Engineer: The target is a DUF1573 domain-containing protein from unclassified Alistipes: MHGSTDTLRFGRLGSGEIAVLRFQLENTSAKPLVILSTQRSCGCISLDHDAQPLAPGQARTLEMTFDSRGEYGWQLKRMDLILSGAQKPLRIFVEADIE

The starting binder is a nanobody: EVQLVESGGGVVQPGGSLRLSCVASRISDDLFAMAWYRQTPGNQRDWLATIIFDGSKRYADSVKGRFTVSRDNAKNTVYLQMNSLRPEDTALYYCRDTLNDYWGQGTLVTVSS

Predicted structure:
């Protein structure tokens, strides 16, 4: 993933294709960072995470999965990560063009 | 929670035009992804067009050049302008908030001679 937590671009997918993109979550704070929960806009996306704290200055690779079954057309989805110590969720957009 | 209400459907002759509206109860000014679909009996819903919050738009090949999606930010309303309508455009038209995965109830468009 490039540039931050903005948009994961899956590009063109055939309907029924299950695709995975990886991105980095970096803890830039002085305290351990925990992903408390995720909130997704669609059951078609998922992100596998655990409750293991991410130490200050460290990064962790996460995988976003897009399941395009039953989806058609150009779509934008959202995954919000609820993080320890943060007042706002970390918002990740997910984009795909499903044929 | 988002409620979507489509309107503007009706009966029109081939070659005619209609503008569909989709009013959303809870779209933030900075975040939306709205799409139009249509469905005929016995078939899956077909995607037609999507507009997202940065103004980007995409269209299915079957309607490109005839249909235009747009948004009125002040009214939380997304439109589908349908021109050069054909009998095969007869369908139940749905709007969908693809960001939050909500569907409207549908509005019927009938194109008949």
């Amino acid at each position: 993933m490039h540039g931050s937590t903005d948009t994961l671009r899956f590009g063109r997918l055939g309907s029924g294709e299950i695709a995975v993109l990886r991105f980095q979550l970096e803890n830039t704070s002085a305290k351990p960072l925990v992903i408390l929960s995720t909130q997704r806009s669609c059951g078609c996306i998922s992100l596998d995470h655990d409750a293991q704290p991410l130490a200050p200055g460290q990064a962790r690779t996460l995988e976003m999965t897009f399941d395009s079954r039953g989806e058609y057309g150009w779509q934008l989805k959202r995954m919000d990560l609820i993080l320890s110590g943060a007042q706002k969720p970390l918002r990740i957009f997910v984009e795909a063009d499903i044929e | 929670e988002v409620q979507l209400v489509e309107s503007g459907g009706g009966v029109v002759q081939p070659g005619g035009s209609l503008r569909l509206s989709c009013v959303a109860s809870r779209i933030s000014d900075d975040l939306f992804a709205m799409a139009w679909y249509r469905q005929t009996p016995g078939n899956q819903r077909d995607w037609l067009a999507t507009i997202i919050f940065d103004g980007s738009k995409r269209y299915a090949d079957s309607v490109k050049g005839r249909f235009t999606v747009s948004r009125d930010n002040a009214k939380n309303t997304v439109y589908l302008q349908m021109n050069s309508l054909r009998p095969e455009d007869t369908a139940l038209y749905y709007c969908r908030d693809t960001l939050n995965d909500y569907w409207g109830q549908g509005t019927l468009v009938t194109v008949s001679s």

Where do they meet?

Analyst: All structures and binding outcomes here are computed, not measured. Numbering is sequential along each chain, without an antibody scheme. The site centres on the target's strand from W74 to R78. The binder's CDR2 loop covers target W74 and L76, CDR3 hydrogen-bonds to the strand's backbone, CDR1 meets target R91 and F93, and the framework reaches target Y72.

Engineer: In CDR2, F53 touches target L76 and F93, and S56 touches target W74. Does the F53Y, S56Y mutant lose affinity?

Analyst: Yes, predicted affinity falls sharply. No reliable binding arrangement emerges, and neither substitution can be singled out.

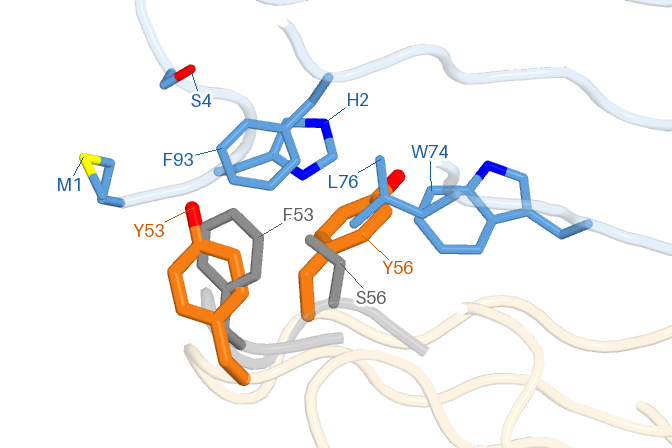
F53Y and S56Y, with old side chains gray, new ones orange, and target residues including W74, L76 and F93 blue. Each close-up shows one of several predicted models, with close polar atoms joined by dashes; the text counts only contacts that most of the models share.

Engineer: Binder I52 contacts target W74 and L76, while D101 in CDR3 grazes target S41 and C42. What's the verdict on I52L with D101S?

Analyst: Favourable: predicted binding improves, making this the best design so far. L52 keeps target W74, S101 hydrogen-bonds to target K77, and binder F32 replaces L31 against target F93. Either substitution could be responsible.

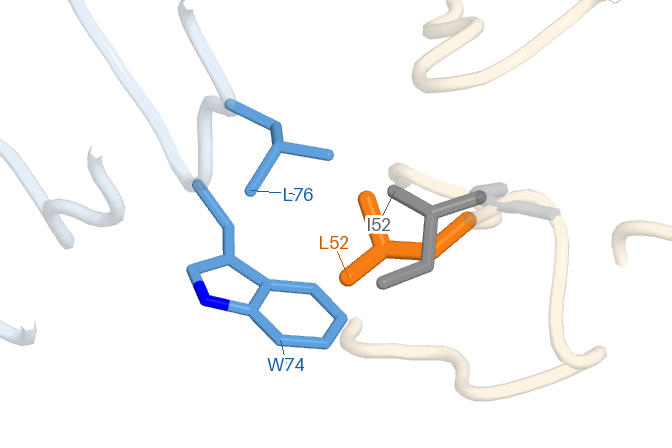
I52L beside target W74 and L76.

Engineer: R58 in CDR2 rests against target W74 and forms salt bridges with target E95 and D97. How does R58K affect binding strength?

Analyst: Predicted strength is essentially unaffected, so R58 stays. Lysine keeps target W74 and D97, suggesting the bridge to E95 is dispensable.

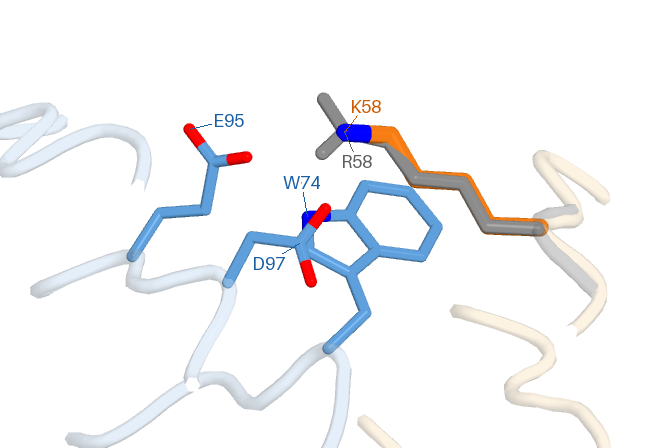
R58K beside target W74, E95 and D97.

Engineer: T98 in CDR3 touches target Q75 and makes a backbone hydrogen bond to target K77. Is T98D predicted to bind more strongly?

Analyst: No, it is predicted to bind far more weakly, with no dependable placement. Partly burying a carboxylate against the strand may be costly.

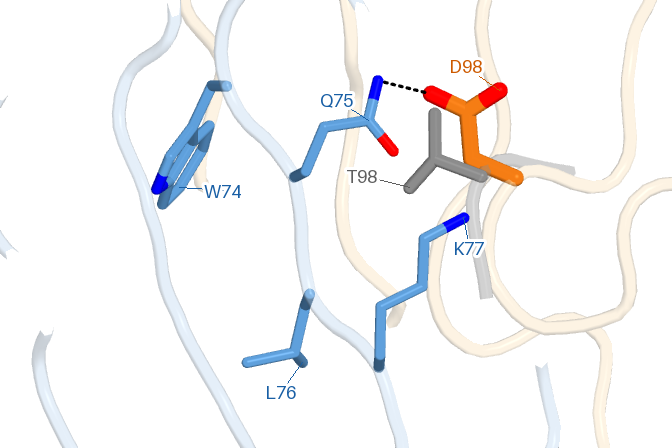
T98D beside target W74 through K77.

Engineer: Does T98Y, at that same strand contact, lose affinity?

Analyst: Yes, the predicted loss is large. The complex is uncertain, but tyrosine is probably too bulky this close to the strand.

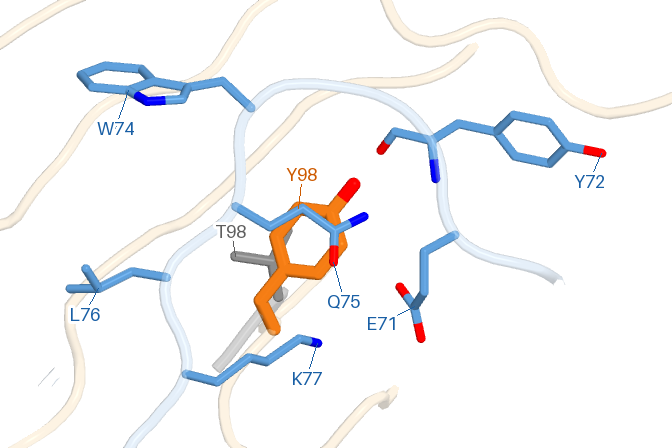
T98Y laid onto the earlier design's pose, near target Q75 and K77.

Engineer: L99 in CDR3 contacts target K77, R78 and F93, and its backbone hydrogen-bonds to target S41. What's the verdict on L99E with R58W, which replaces the salt-bridging arginine?

Analyst: Unfavourable, with much weaker predicted binding and no settled arrangement. Losing the salt bridges or putting charge into leucine's place could each contribute.

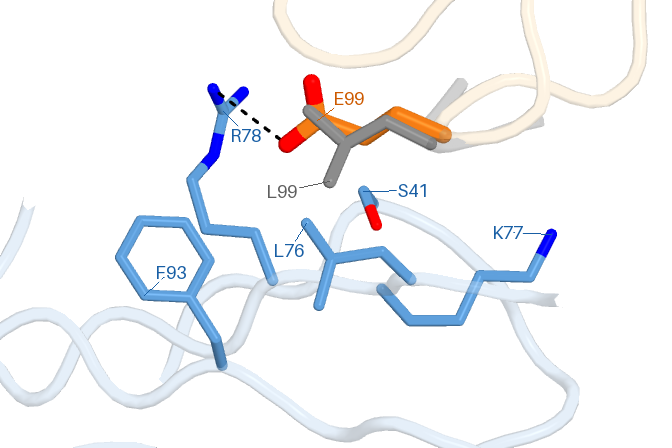
L99E beside target S41, K77, R78 and F93.

Engineer: At those same contacts, what is the impact of R58F with L99P?

Analyst: Computed binding strength drops steeply, without a trustworthy structure. Phenylalanine cannot form salt bridges and proline may distort CDR3, but their effects aren't separated.

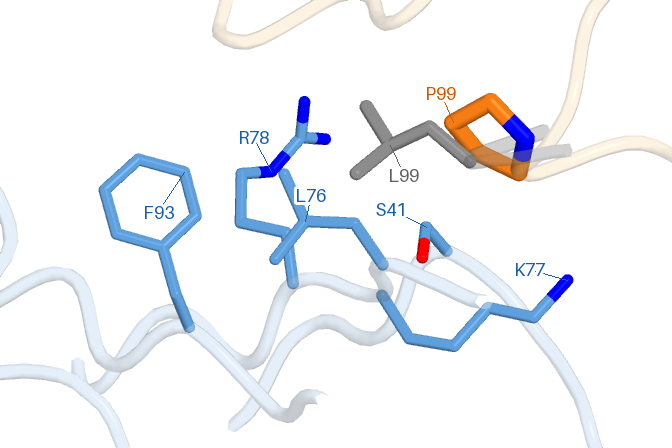
L99P beside target S41, K77, R78 and F93.

Engineer: Returning to binder T98, against target Q75 and K77, is T98N predicted to bind more strongly?

Analyst: Yes, it is, and it becomes the best design so far. Asparagine keeps those contacts and adds hydrogen bonds to target Q75 and the backbone of target W74. A neutral amide, able to donate and accept, seems to suit this strand.

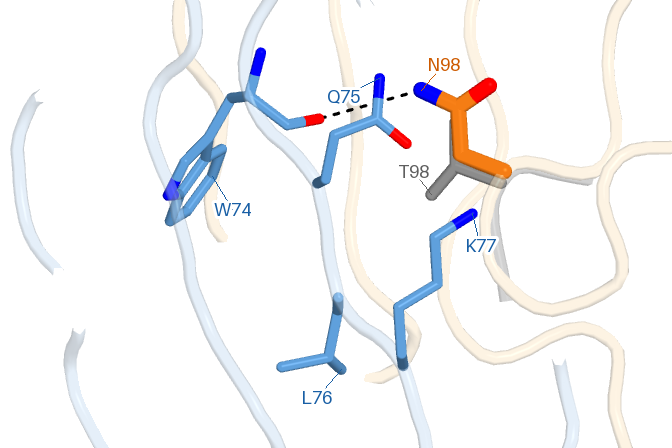
T98N beside target W74 through K77.

Engineer: N98D replaces that amide, and F32L changes CDR1's contact with target F93. Does the combined mutant lose affinity?

Analyst: Yes, predicted affinity is lost. L32 still meets target F93, but D98 loses the bond to target W74's backbone, plausibly because aspartate cannot donate to a carbonyl. F32L may also contribute.

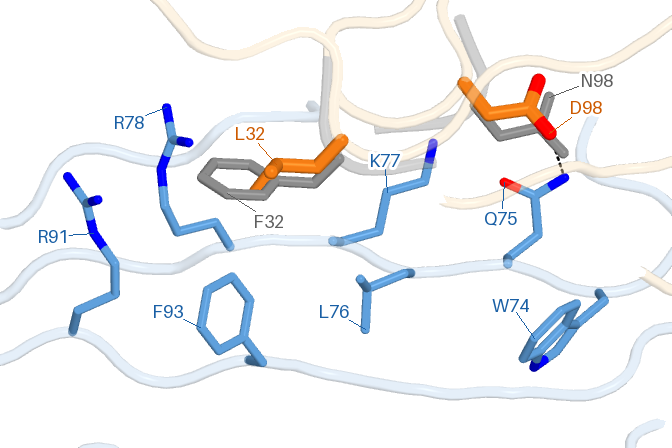
N98D and F32L near target W74, Q75, K77 and F93.

Engineer: D30 in CDR1 has no steady contact, while binder L99 now lies against target S41, K77 and R78. What's the verdict on D30G with L99K?

Analyst: Unfavourable, with far weaker modelled binding. G30 makes no steady contact either, and K99 keeps target S41 but brings positive charge near target R78. Repulsion is plausible, though glycine could also loosen CDR1.

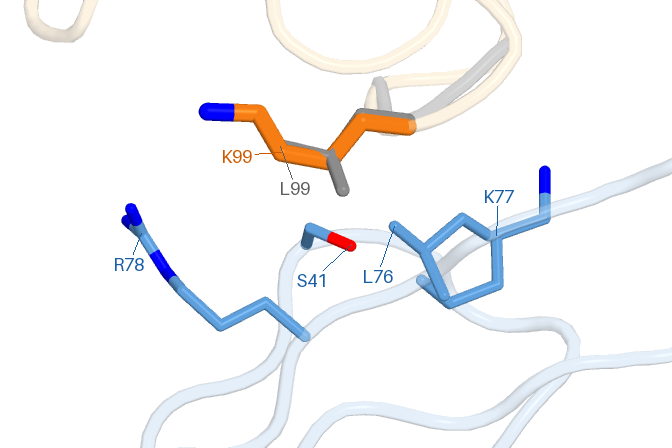
L99K beside target S41, K77 and R78.

Engineer: A33 in CDR1 only brushes target L76. How does A33F affect binding strength?

Analyst: Predicted strength decreases greatly, and the binder has no clear placement. Despite the light contact, there is probably no room for a ring.

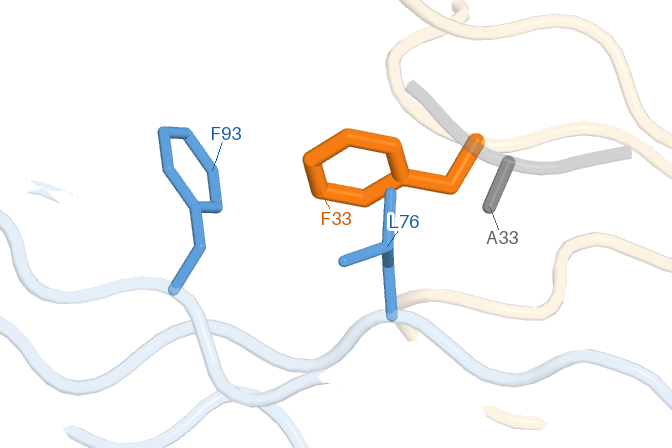
A33F beside target L76 and F93.

Engineer: Binder S56 sits against target W74. Is S56Y alone predicted to bind more strongly?

Analyst: No, the prediction is weaker binding. Tyrosine still touches target W74, while binder N98 loses its contacts with target Q75. The larger ring may shift the binder.

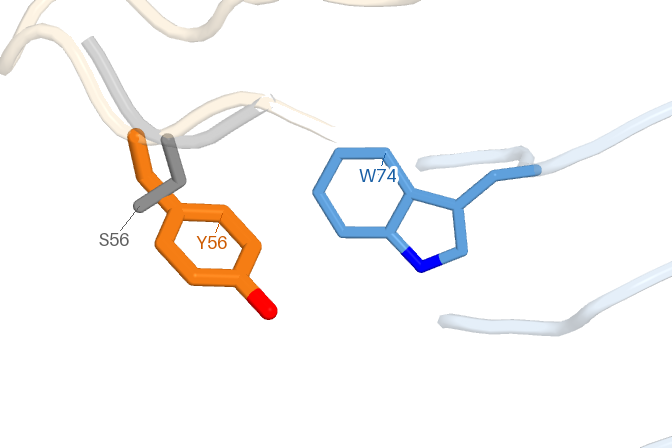
S56Y beside target W74.

Engineer: Does L99F, changing the contact with target S41, K77 and R78, lose affinity?

Analyst: Yes, computed affinity falls a long way. Phenylalanine adds contacts with target L76 and F93, while binder N98 loses its hydrogen bond to target Q75. The contacts alone don't explain so large a drop.

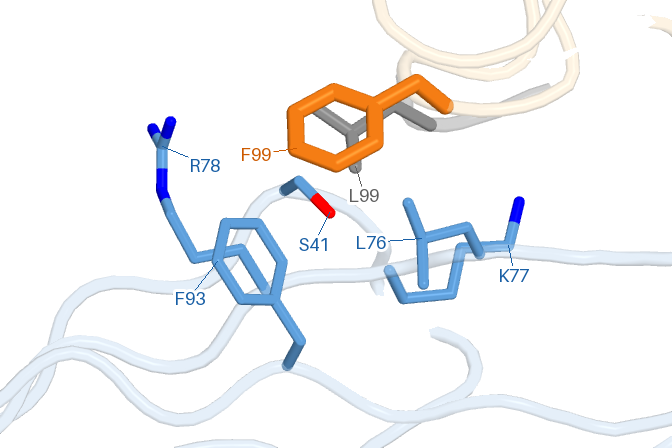
L99F beside target S41, L76, R78 and F93.

Engineer: R96 in CDR3 forms a salt bridge with target E71 and a hydrogen bond with target Q75, but sits near the target's positive K77. What's the verdict on R96A?

Analyst: Unfavourable: predicted binding is much weaker, with no convincing complex. Arginine's polar contacts probably outweigh any repulsion.

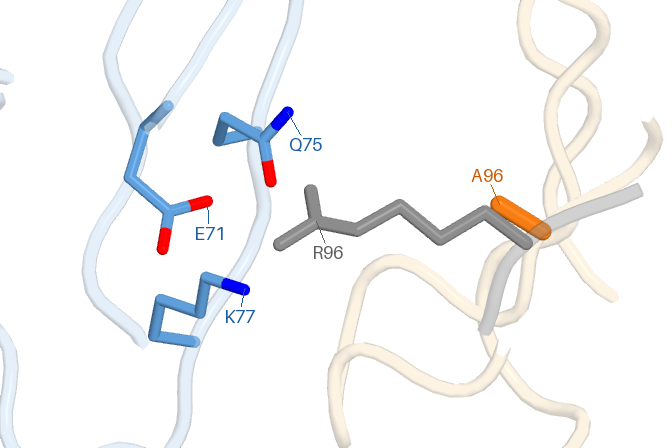
R96A beside target E71, Q75 and K77.

Engineer: What is the impact of S56G, at the contact with target W74, together with L99V, beside target S41, K77 and R78?

Analyst: Predicted strength is about the same, so neither is kept. G56 scarcely reaches target W74, V99 retains only its backbone bond to target S41, and binder A33 regains target L76. Leucine's packing seems replaceable.

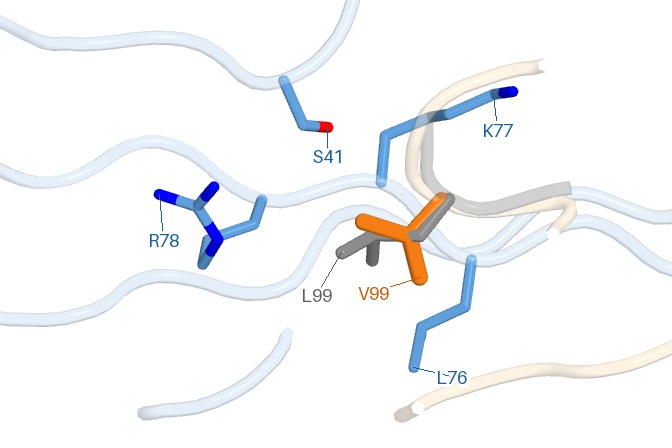
L99V beside target S41, L76, K77 and R78.

Engineer: At those same contacts, is S56E with L99T predicted to bind more strongly?

Analyst: Yes, predicted binding is far stronger, giving a new best design so far. E56 rests against target W74. T99 keeps the bond to target S41, touches target L76 and K77, and hydrogen-bonds to L76's backbone. Binder D30 also gains a salt bridge with target R91, although binder N98 and S101 lose bonds to target Q75 and K77. Threonine's hydroxyl may help anchor the strand, but the gain belongs to the pair.

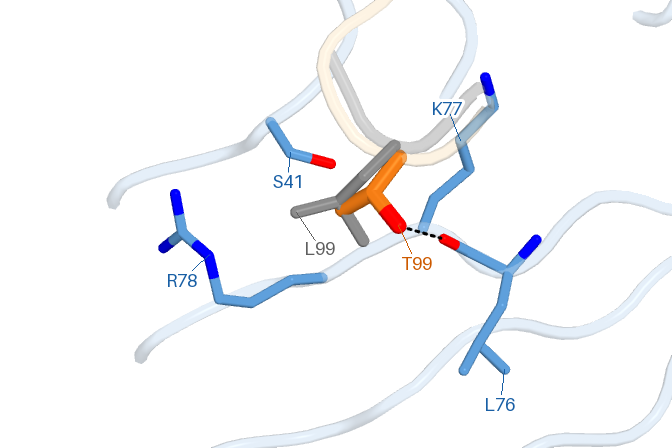
L99T beside target S41, L76, K77 and R78.

Engineer: N100 in CDR3 just skims target S41 and R78. Does N100W lose affinity?

Analyst: No, predicted affinity is preserved, and N100 stays. Tryptophan leans on target S41. Binder D29 gains a salt bridge with target R78 while binder D30 loses its bridge with target R91, so gains and losses may cancel.

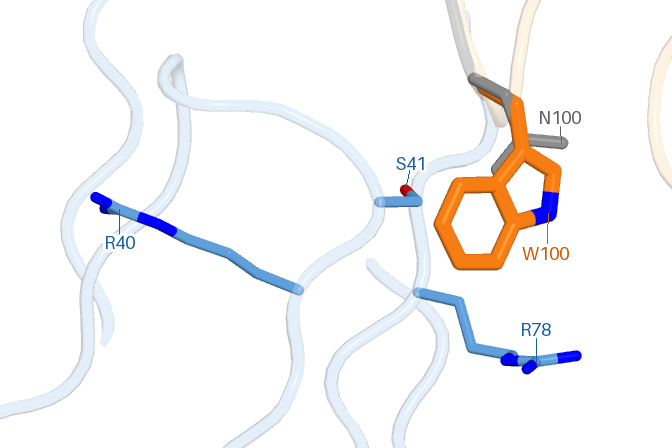
N100W beside target R40, S41 and R78.

Engineer: Which design is best overall?

Analyst: The one carrying I52L, S56E, T98N, L99T and D101S, with a confidently modelled interface and far better predicted binding than the start: EVQLVESGGGVVQPGGSLRLSCVASRISDDLFAMAWYRQTPGNQRDWLATILFDGEKRYADSVKGRFTVSRDNAKNTVYLQMNSLRPEDTALYYCRDNTNSYWGQGTLVTVSS

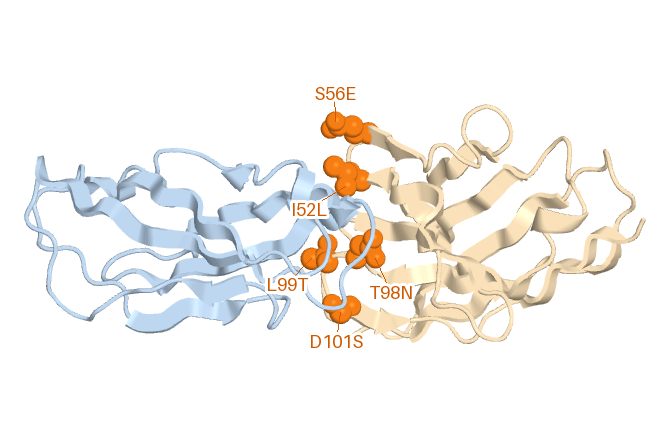
The final complex, target pale blue and binder pale orange, with substituted side chains as orange spheres.

Engineer: What does this target want from a binder?

Analyst: The predictions favour hydrophobic cover for target W74, L76 and F93, supplied by binder F32, W47, L52 and F53. They favour positive side chains at binder 96 and 58, facing target E71 and D97 respectively, with lysine acceptable at 58. Along the strand, they favour compact, neutral residues that hydrogen-bond to its backbone: binder N98 and, in combination with E56, T99. They disfavour aromatic rings at binder 33, 56, 98 and 99, aspartate at 98, and trimming R96 to alanine. Charge or proline at 99 also looks risky, though that evidence comes only from paired substitutions.